Q: The target is a Calx-beta domain-containing protein: MASGRLGTADLSAATITDVYTVPSSTLASVNISVCNRNASAVAIRIAVSDTAVTQGNDEFIEYGASIAGNGVLERTGIALDATKIVTVYSDTANVSVVVTGIEEAV

The starting minibinder is: MSEKERRMRELFREMEKTQEKKQRKLKEWMERNGYTSTTFDGKKKETEESIKIRREMDREAREIMMRMMREMS

Predicted complex (target, then binder):
């Protein structure tokens, strides 16, 4: 059982990135922090997905959310069942993602 | 299962319901605006409606997370 920092990523432009995958037999309650290291705004997407490479329209929790230059977007209270994946996409590079939270065995 | 564990599981499922509701609203918004999961078109951005969905659902999720934090202390 882990708590604290569960996953991190430095995003490439226009690339879907797996930041965190919940272990089997585990529930995770997480916060997601996205930091824009560019001087201008970026648009991002965040999904809770079943697979690393494909997200269904019903899996997004943010689509086209704007983060001001040098700004941060934080989402709290994200429920993840076993094996679910936090995937993040940014239109521009130099975007940092940190997933923090609590894993609970089930 | 302890009573604390049961309450934590109930809060988790409550948070999950809020998340599913947000996902449904966002999916409907995406469909009305011609977005799909396969269109990674950075030109399409959040609208007043999608921001409202985010604000409403994020408030609900934050409260549940705070209740979970209290249960852990």
């Amino acid at each position: 059982m882990a708590s604290g920092r569960l996953g991190t990523a430095d995003l490439s432009a226009a690339t879907i990135t797996d930041v965190y995958t919940v272990p089997s037999s585990t529930l995770a309650s997480v916060n997601i922090s996205v930091c824009n290291r560019n001087a201008s705004a970026v648009a991002i997407r965040i999904a809770v997905s079943d697979t690393a490479v494909t997200q269904g329209n019903d899996e997004f929790i943010e689509y086209g959310a704007s983060i001001a230059g040098n700004g941060v977007l934080e989402r709290t209270g994200i429920a993840l069942d076993a094996t679910k994946i936090v995937t993040v996409y940014s239109d521009t590079a130099n975007v940092s993602v940190v997933v923090t939270g609590i894993e609970e065995a089930v | 299962m302890s009573e604390k564990e049961r309450r934590m599981r109930e809060l988790f499922r409550e948070m999950e319901k809020t998340q599913e509701k947000k996902q449904r609203k966002l999916k409907e918004w995406m469909e009305r605006n011609g977005y799909t999961s396969t269109t990674f078109d950075g030109k399409k951005k959040e609208t007043e409606e999608s921001i409202k969905i985010r604000r409403e659902m994020d408030r609900e999720a934050r409260e549940i997370m705070m209740r979970m934090m209290r249960e852990m202390s």

A: Nothing here is measured in a lab; the structures and the effect of every swap come from computer predictions.

Q: What does F40H do? The binder's F40, in the loop between its helices, rests against target I16, R45 and Y89, and its backbone hydrogen-bonds to Y89.

A: It is computed to be unfavorable, so the starting design remains the parent. The variant has no reliable placement on the target. Histidine is smaller and more polar than phenylalanine, and probably covers this largely nonpolar patch less well.

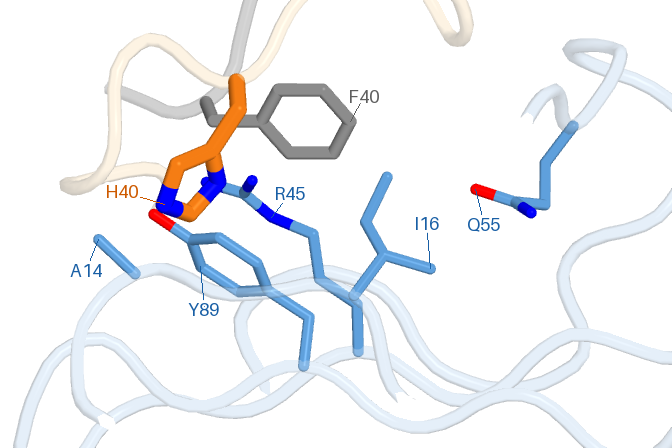
F40H is overlaid on the parent's pose near target I16, R45 and Y89, with the old side chain gray, the new one orange and target residues blue. Each close-up shows one of several predicted models, with close polar atoms joined by dashes; the text goes by what most predictions agree on, which may be fewer bonds.

Q: What about K45V? This binder loop lysine only grazes target G64.

A: The calculation disfavors it, and the binding mode becomes uncertain. So faint a contact does not explain that, though a β-branched valine may change the shape the loop prefers.

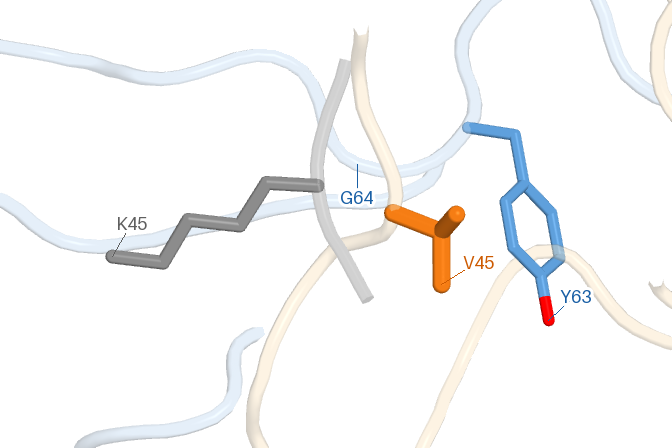
K45V is laid onto the parent's pose beside target Y63 and G64.

Q: In the binder's first helix, E16 lies against target A79, close to the like charge of target D81. How does E16P fare?

A: This swap is computed to be unfavorable, with no dependable pose. It removes a possible repulsion, but proline cannot donate the backbone hydrogen bond a helix needs, and likely distorts this one.

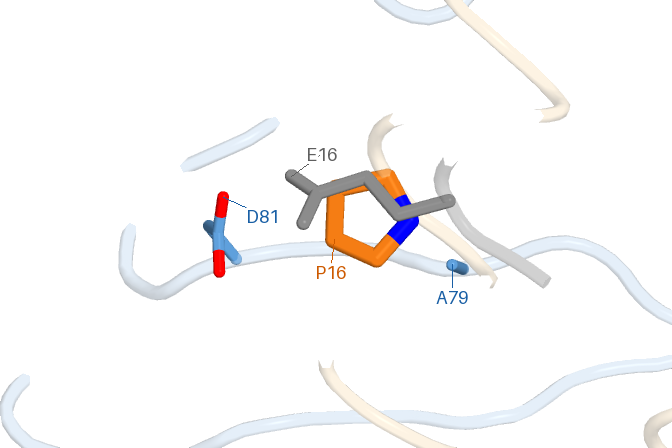
E16P is superimposed on the parent's pose near target A79 and D81.

Q: Further along that helix, L26 sits against target F60, I61 and E62. What happens with L26W?

A: The variant is disfavored, and the prediction cannot place it with confidence. Tryptophan's double ring may be hard to accommodate with the binder arranged as it is.

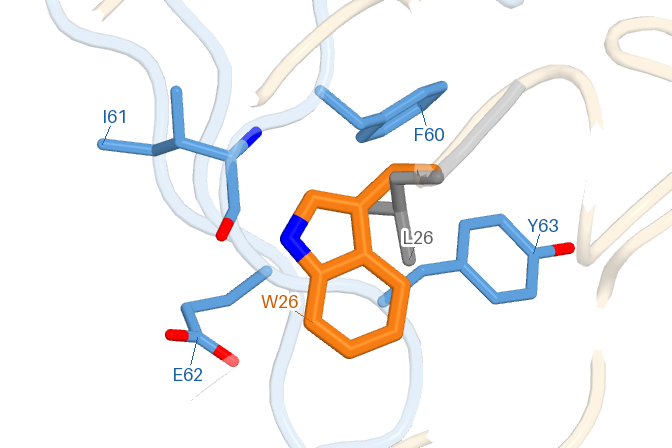
L26W is overlaid on the parent's pose at target F60, I61, E62 and Y63.

Q: And F12M? Binder F12, early in the first helix, nestles against target L27, A79 and L80.

A: That is computed to be unfavorable, and no trustworthy pose emerges. Methionine is hydrophobic too, but its flexible chain probably cannot replace a broad, rigid ring on this patch.

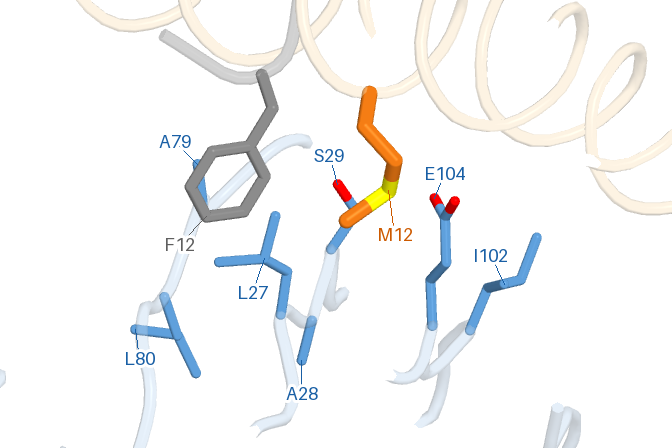
F12M is shown with target residues including L27, A79 and L80.

Q: Binder loop residue E46 runs along target G64, A65 and S66. Its backbone pairs with that of G64, and its side chain hydrogen-bonds to the backbone of S66. What does E46Q do?

A: The calculation disfavors the swap and leaves the docking in doubt. Glutamine keeps the shape but loses the charge, and a carboxylate may be the better acceptor for the backbone at S66.

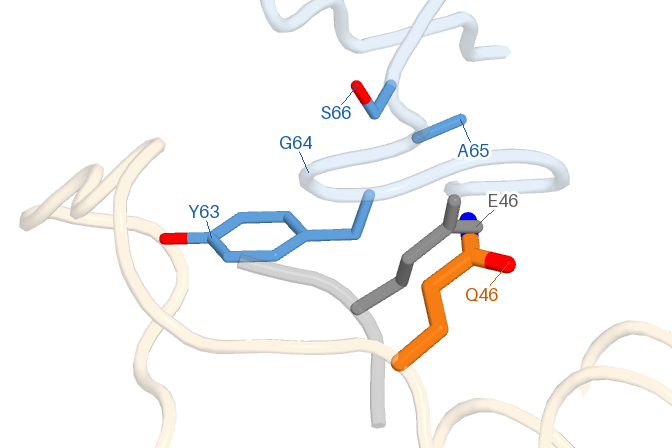
E46Q is shown beside target Y63, G64, A65 and S66.

Q: Binder T36, also in the loop, hydrogen-bonds to target Y63 through its backbone. How does T36S turn out?

A: It is computed to be favorable and becomes the parent. S36 keeps the bond to Y63, and the backbone of binder S37 gains one to target R45, although binder K44 also nears that positive charge. Binder M15 loses contact with target S29, and binder L26 with target F60 and E62. Dropping threonine's methyl group plausibly lets the loop settle differently.

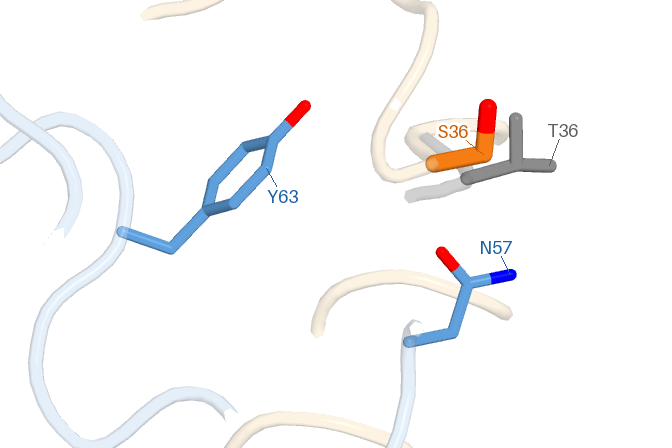
T36S is shown near target N57 and Y63.

Q: In this parent, the backbone of binder loop residue T39 hydrogen-bonds to target R45. What comes of T39D?

A: The calculation strongly favors it, and the parent is now T36S/T39D. Yet D39 only brushes target R45, Y63 and Y89. Binder S37 loses its bond to R45, and binder K44 is no longer near that arginine. A negative charge may suit the surroundings of R45, but no salt bridge appears, and the contacts do not account for so large a gain.

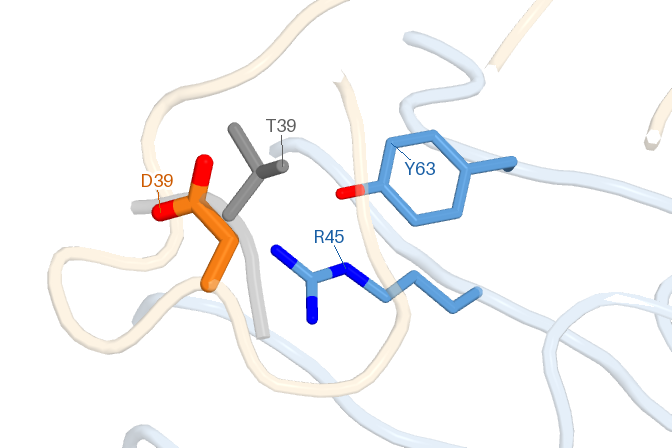
T39D is shown near target R45 and Y63.

Q: Binder L26 now leans only on target I61. What is the effect of L26Y?

A: It is computed to be strongly unfavorable, with no credible placement. The larger ring may be difficult to seat in this particular parent, but without a pose that is tentative.

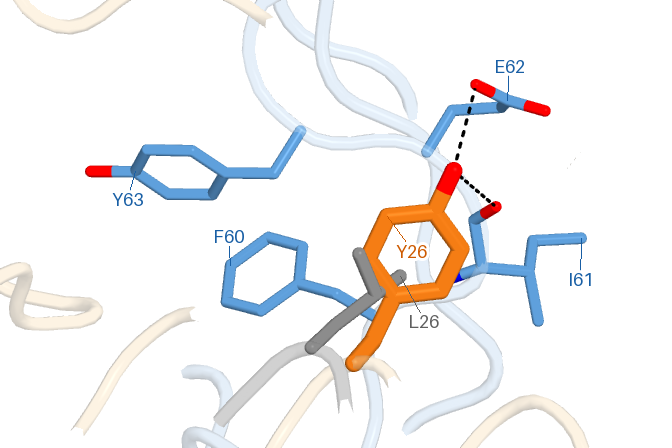
L26Y is shown with target F60, I61, E62 and Y63.

Q: Near the end of the first helix, binder M30 fits against target N57, F60 and Y63. What about M30V?

A: This variant is heavily disfavored, and its position on the target is unresolved. Valine probably falls short of the aromatic rings that methionine reaches, and it is also less suited to a helix.

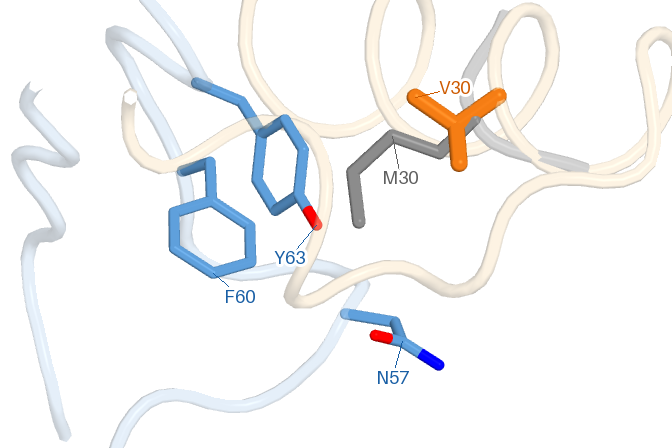
M30V is laid onto the parent's pose among target N57, F60 and Y63.

Q: Binder E16 still sits near the negative charge of target D81. How does E16F do?

A: It is computed to be about neutral, so the parent stays. F16 lies against target L27, A79, L80 and D81, while binder F12 shifts from A79 and L80 to target A28 and S29. The new ring seems to take over ground that F12 already covered, which could explain the lack of a net gain.

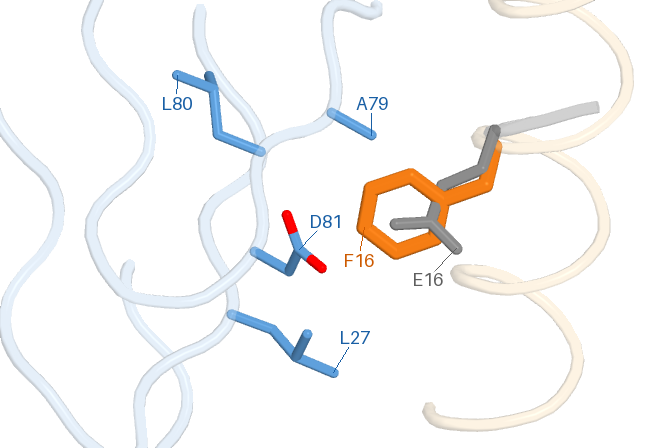
E16F is shown with target L27, A79, L80 and D81.

Q: In the binder's second helix, D58 forms a salt bridge with target R75 and lies near the like charge of target E62. What does D58W do?

A: The calculation disfavors it by a wide margin. W58 presses against target I61, R75, T76 and I78 and hydrogen-bonds to E62, but the salt bridge is gone. The added contact apparently does not make up for losing the charge pair or fitting in so much bulk.

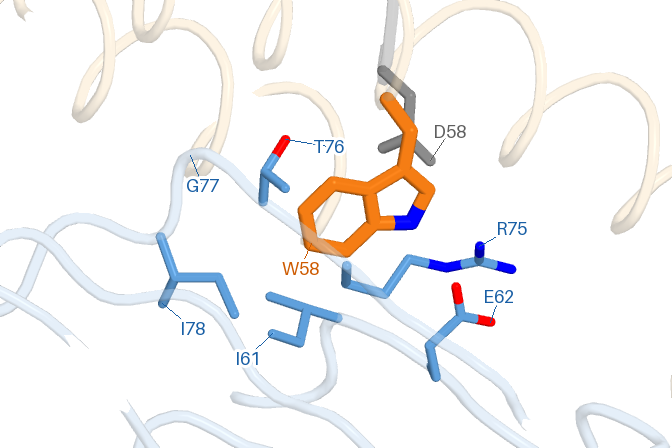
D58W is shown among target I61, E62, R75, T76, G77 and I78.

Q: Binder S36 bonds to target Y63 through its backbone. What happens with S36Y?

A: It is computed to be very unfavorable, and no convincing pose remains. With serine ahead of both threonine and tyrosine, this loop position seems to prefer a small side chain, perhaps so that its backbone can approach Y63.

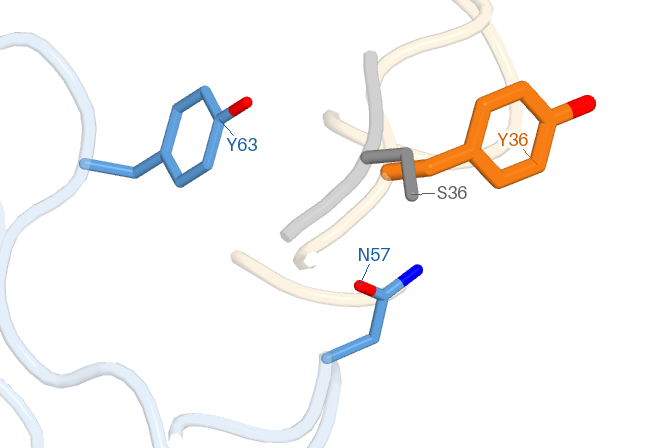
S36Y is shown near target N57 and Y63.

Q: Next door, the hydroxyl of binder S37 hydrogen-bonds to target N57 and the backbone of target Q55. Its own backbone also bonds to N57, and it touches target F60. What about S37A?

A: The swap is favored and is carried forward, making the parent T36S/S37A/T39D. The hydroxyl's bonds vanish, but A37 tucks against target G56, N57 and F60, and its backbone bonds to both R45 and N57. Binder E46 also gains contact with target S66 and is no longer near the like charge of target E62. A snug methyl group and a well-placed backbone appear to be worth more here than the hydroxyl.

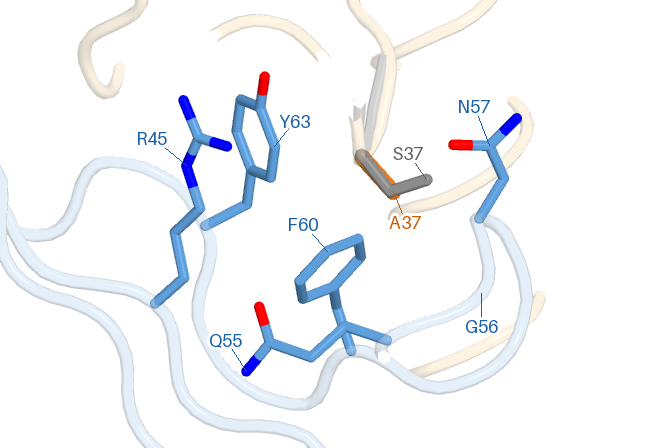
S37A is shown with target R45, Q55, G56, N57, F60 and Y63.

Q: How does L26Y fare in this parent, where binder L26 still rests on target I61?

A: This time it is computed to make no real difference, and leucine stays. Y26 spreads across target F60, I61 and E62, so a ring can fit, though without benefit. The two backgrounds differ only by S37A, suggesting that alanine makes the pose more tolerant, or that the earlier result partly reflects a fragile prediction.

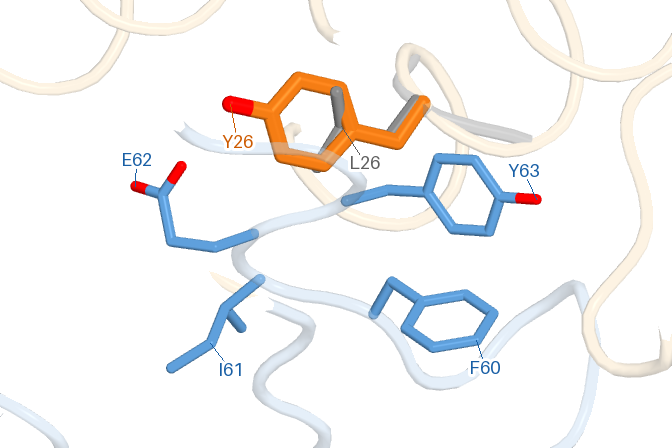
L26Y, in the parent carrying A37, is shown with target F60, I61, E62 and Y63.

Q: Binder Y35, at the start of the loop, lies against target Y63. What does Y35F do?

A: The calculation neither favors nor disfavors it, and the parent is unchanged. F35 keeps the contact with Y63, so the ring probably matters more than the hydroxyl. Elsewhere, binder D58 regains its salt bridge with target R75 while nearing the like charge of target E62.

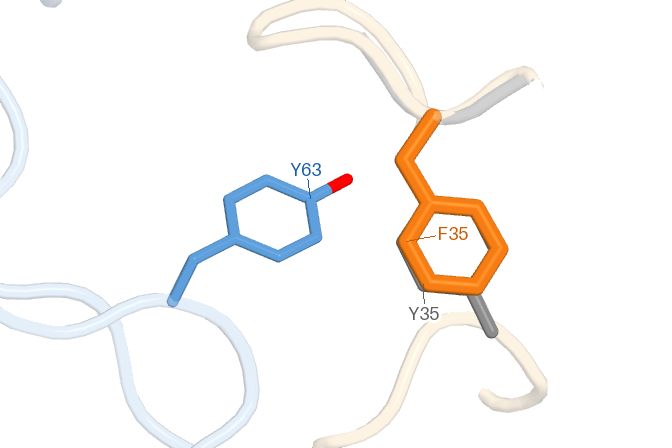
Y35F is shown beside target Y63.

Q: Which design comes out best overall?

A: T36S/S37A/T39D, which the calculation strongly favors over the start and places on the target with confidence: MSEKERRMRELFREMEKTQEKKQRKLKEWMERNGYSATDFDGKKKETEESIKIRREMDREAREIMMRMMREMS

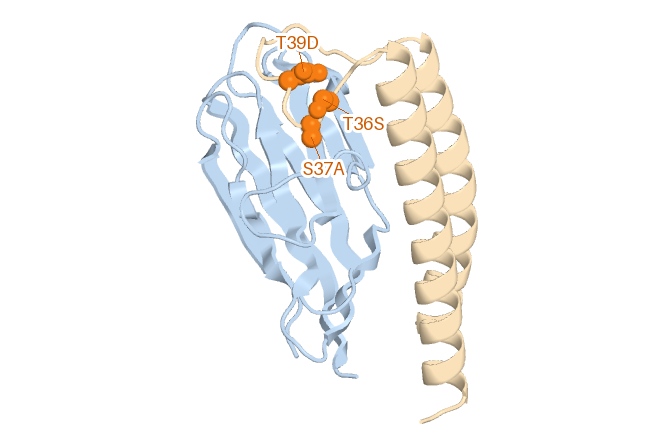
The final complex has the target in pale blue and the binder in pale orange, with the side chains changed by T36S/S37A/T39D as orange spheres.

Q: What does this target want from a binder?

A: The predictions favor a first helix that covers the target's nonpolar patches, with an aromatic ring at binder position 12 against target L27, A79 and L80, and a long hydrophobic side chain at 30 against target F60 and Y63. Leucine at 26 is sufficient beside target I61. Polar contacts accompany these in the modelled complex, though no swap tests them: binder R13 pairs with target D81, binder K22 and R54 pair with target E62, and binder Q19 and Q23 bond to the target's backbone.

All the computed gains come from the binder's loop. The predictions favor small residues at 36 and 37, whose backbones bond to target Y63, N57 and R45, and aspartate at 39, near R45. They also favor keeping the binder's F40 against target Y89, its K45, and its E46 along target G64 to S66. Either tyrosine or phenylalanine serves at 35.

They disfavor proline at 16, a shortened side chain at 30, bulk at 36 and tryptophan in place of binder D58. Rings at 16 or 26 at best break even, so more contact alone does not make a better predicted interface.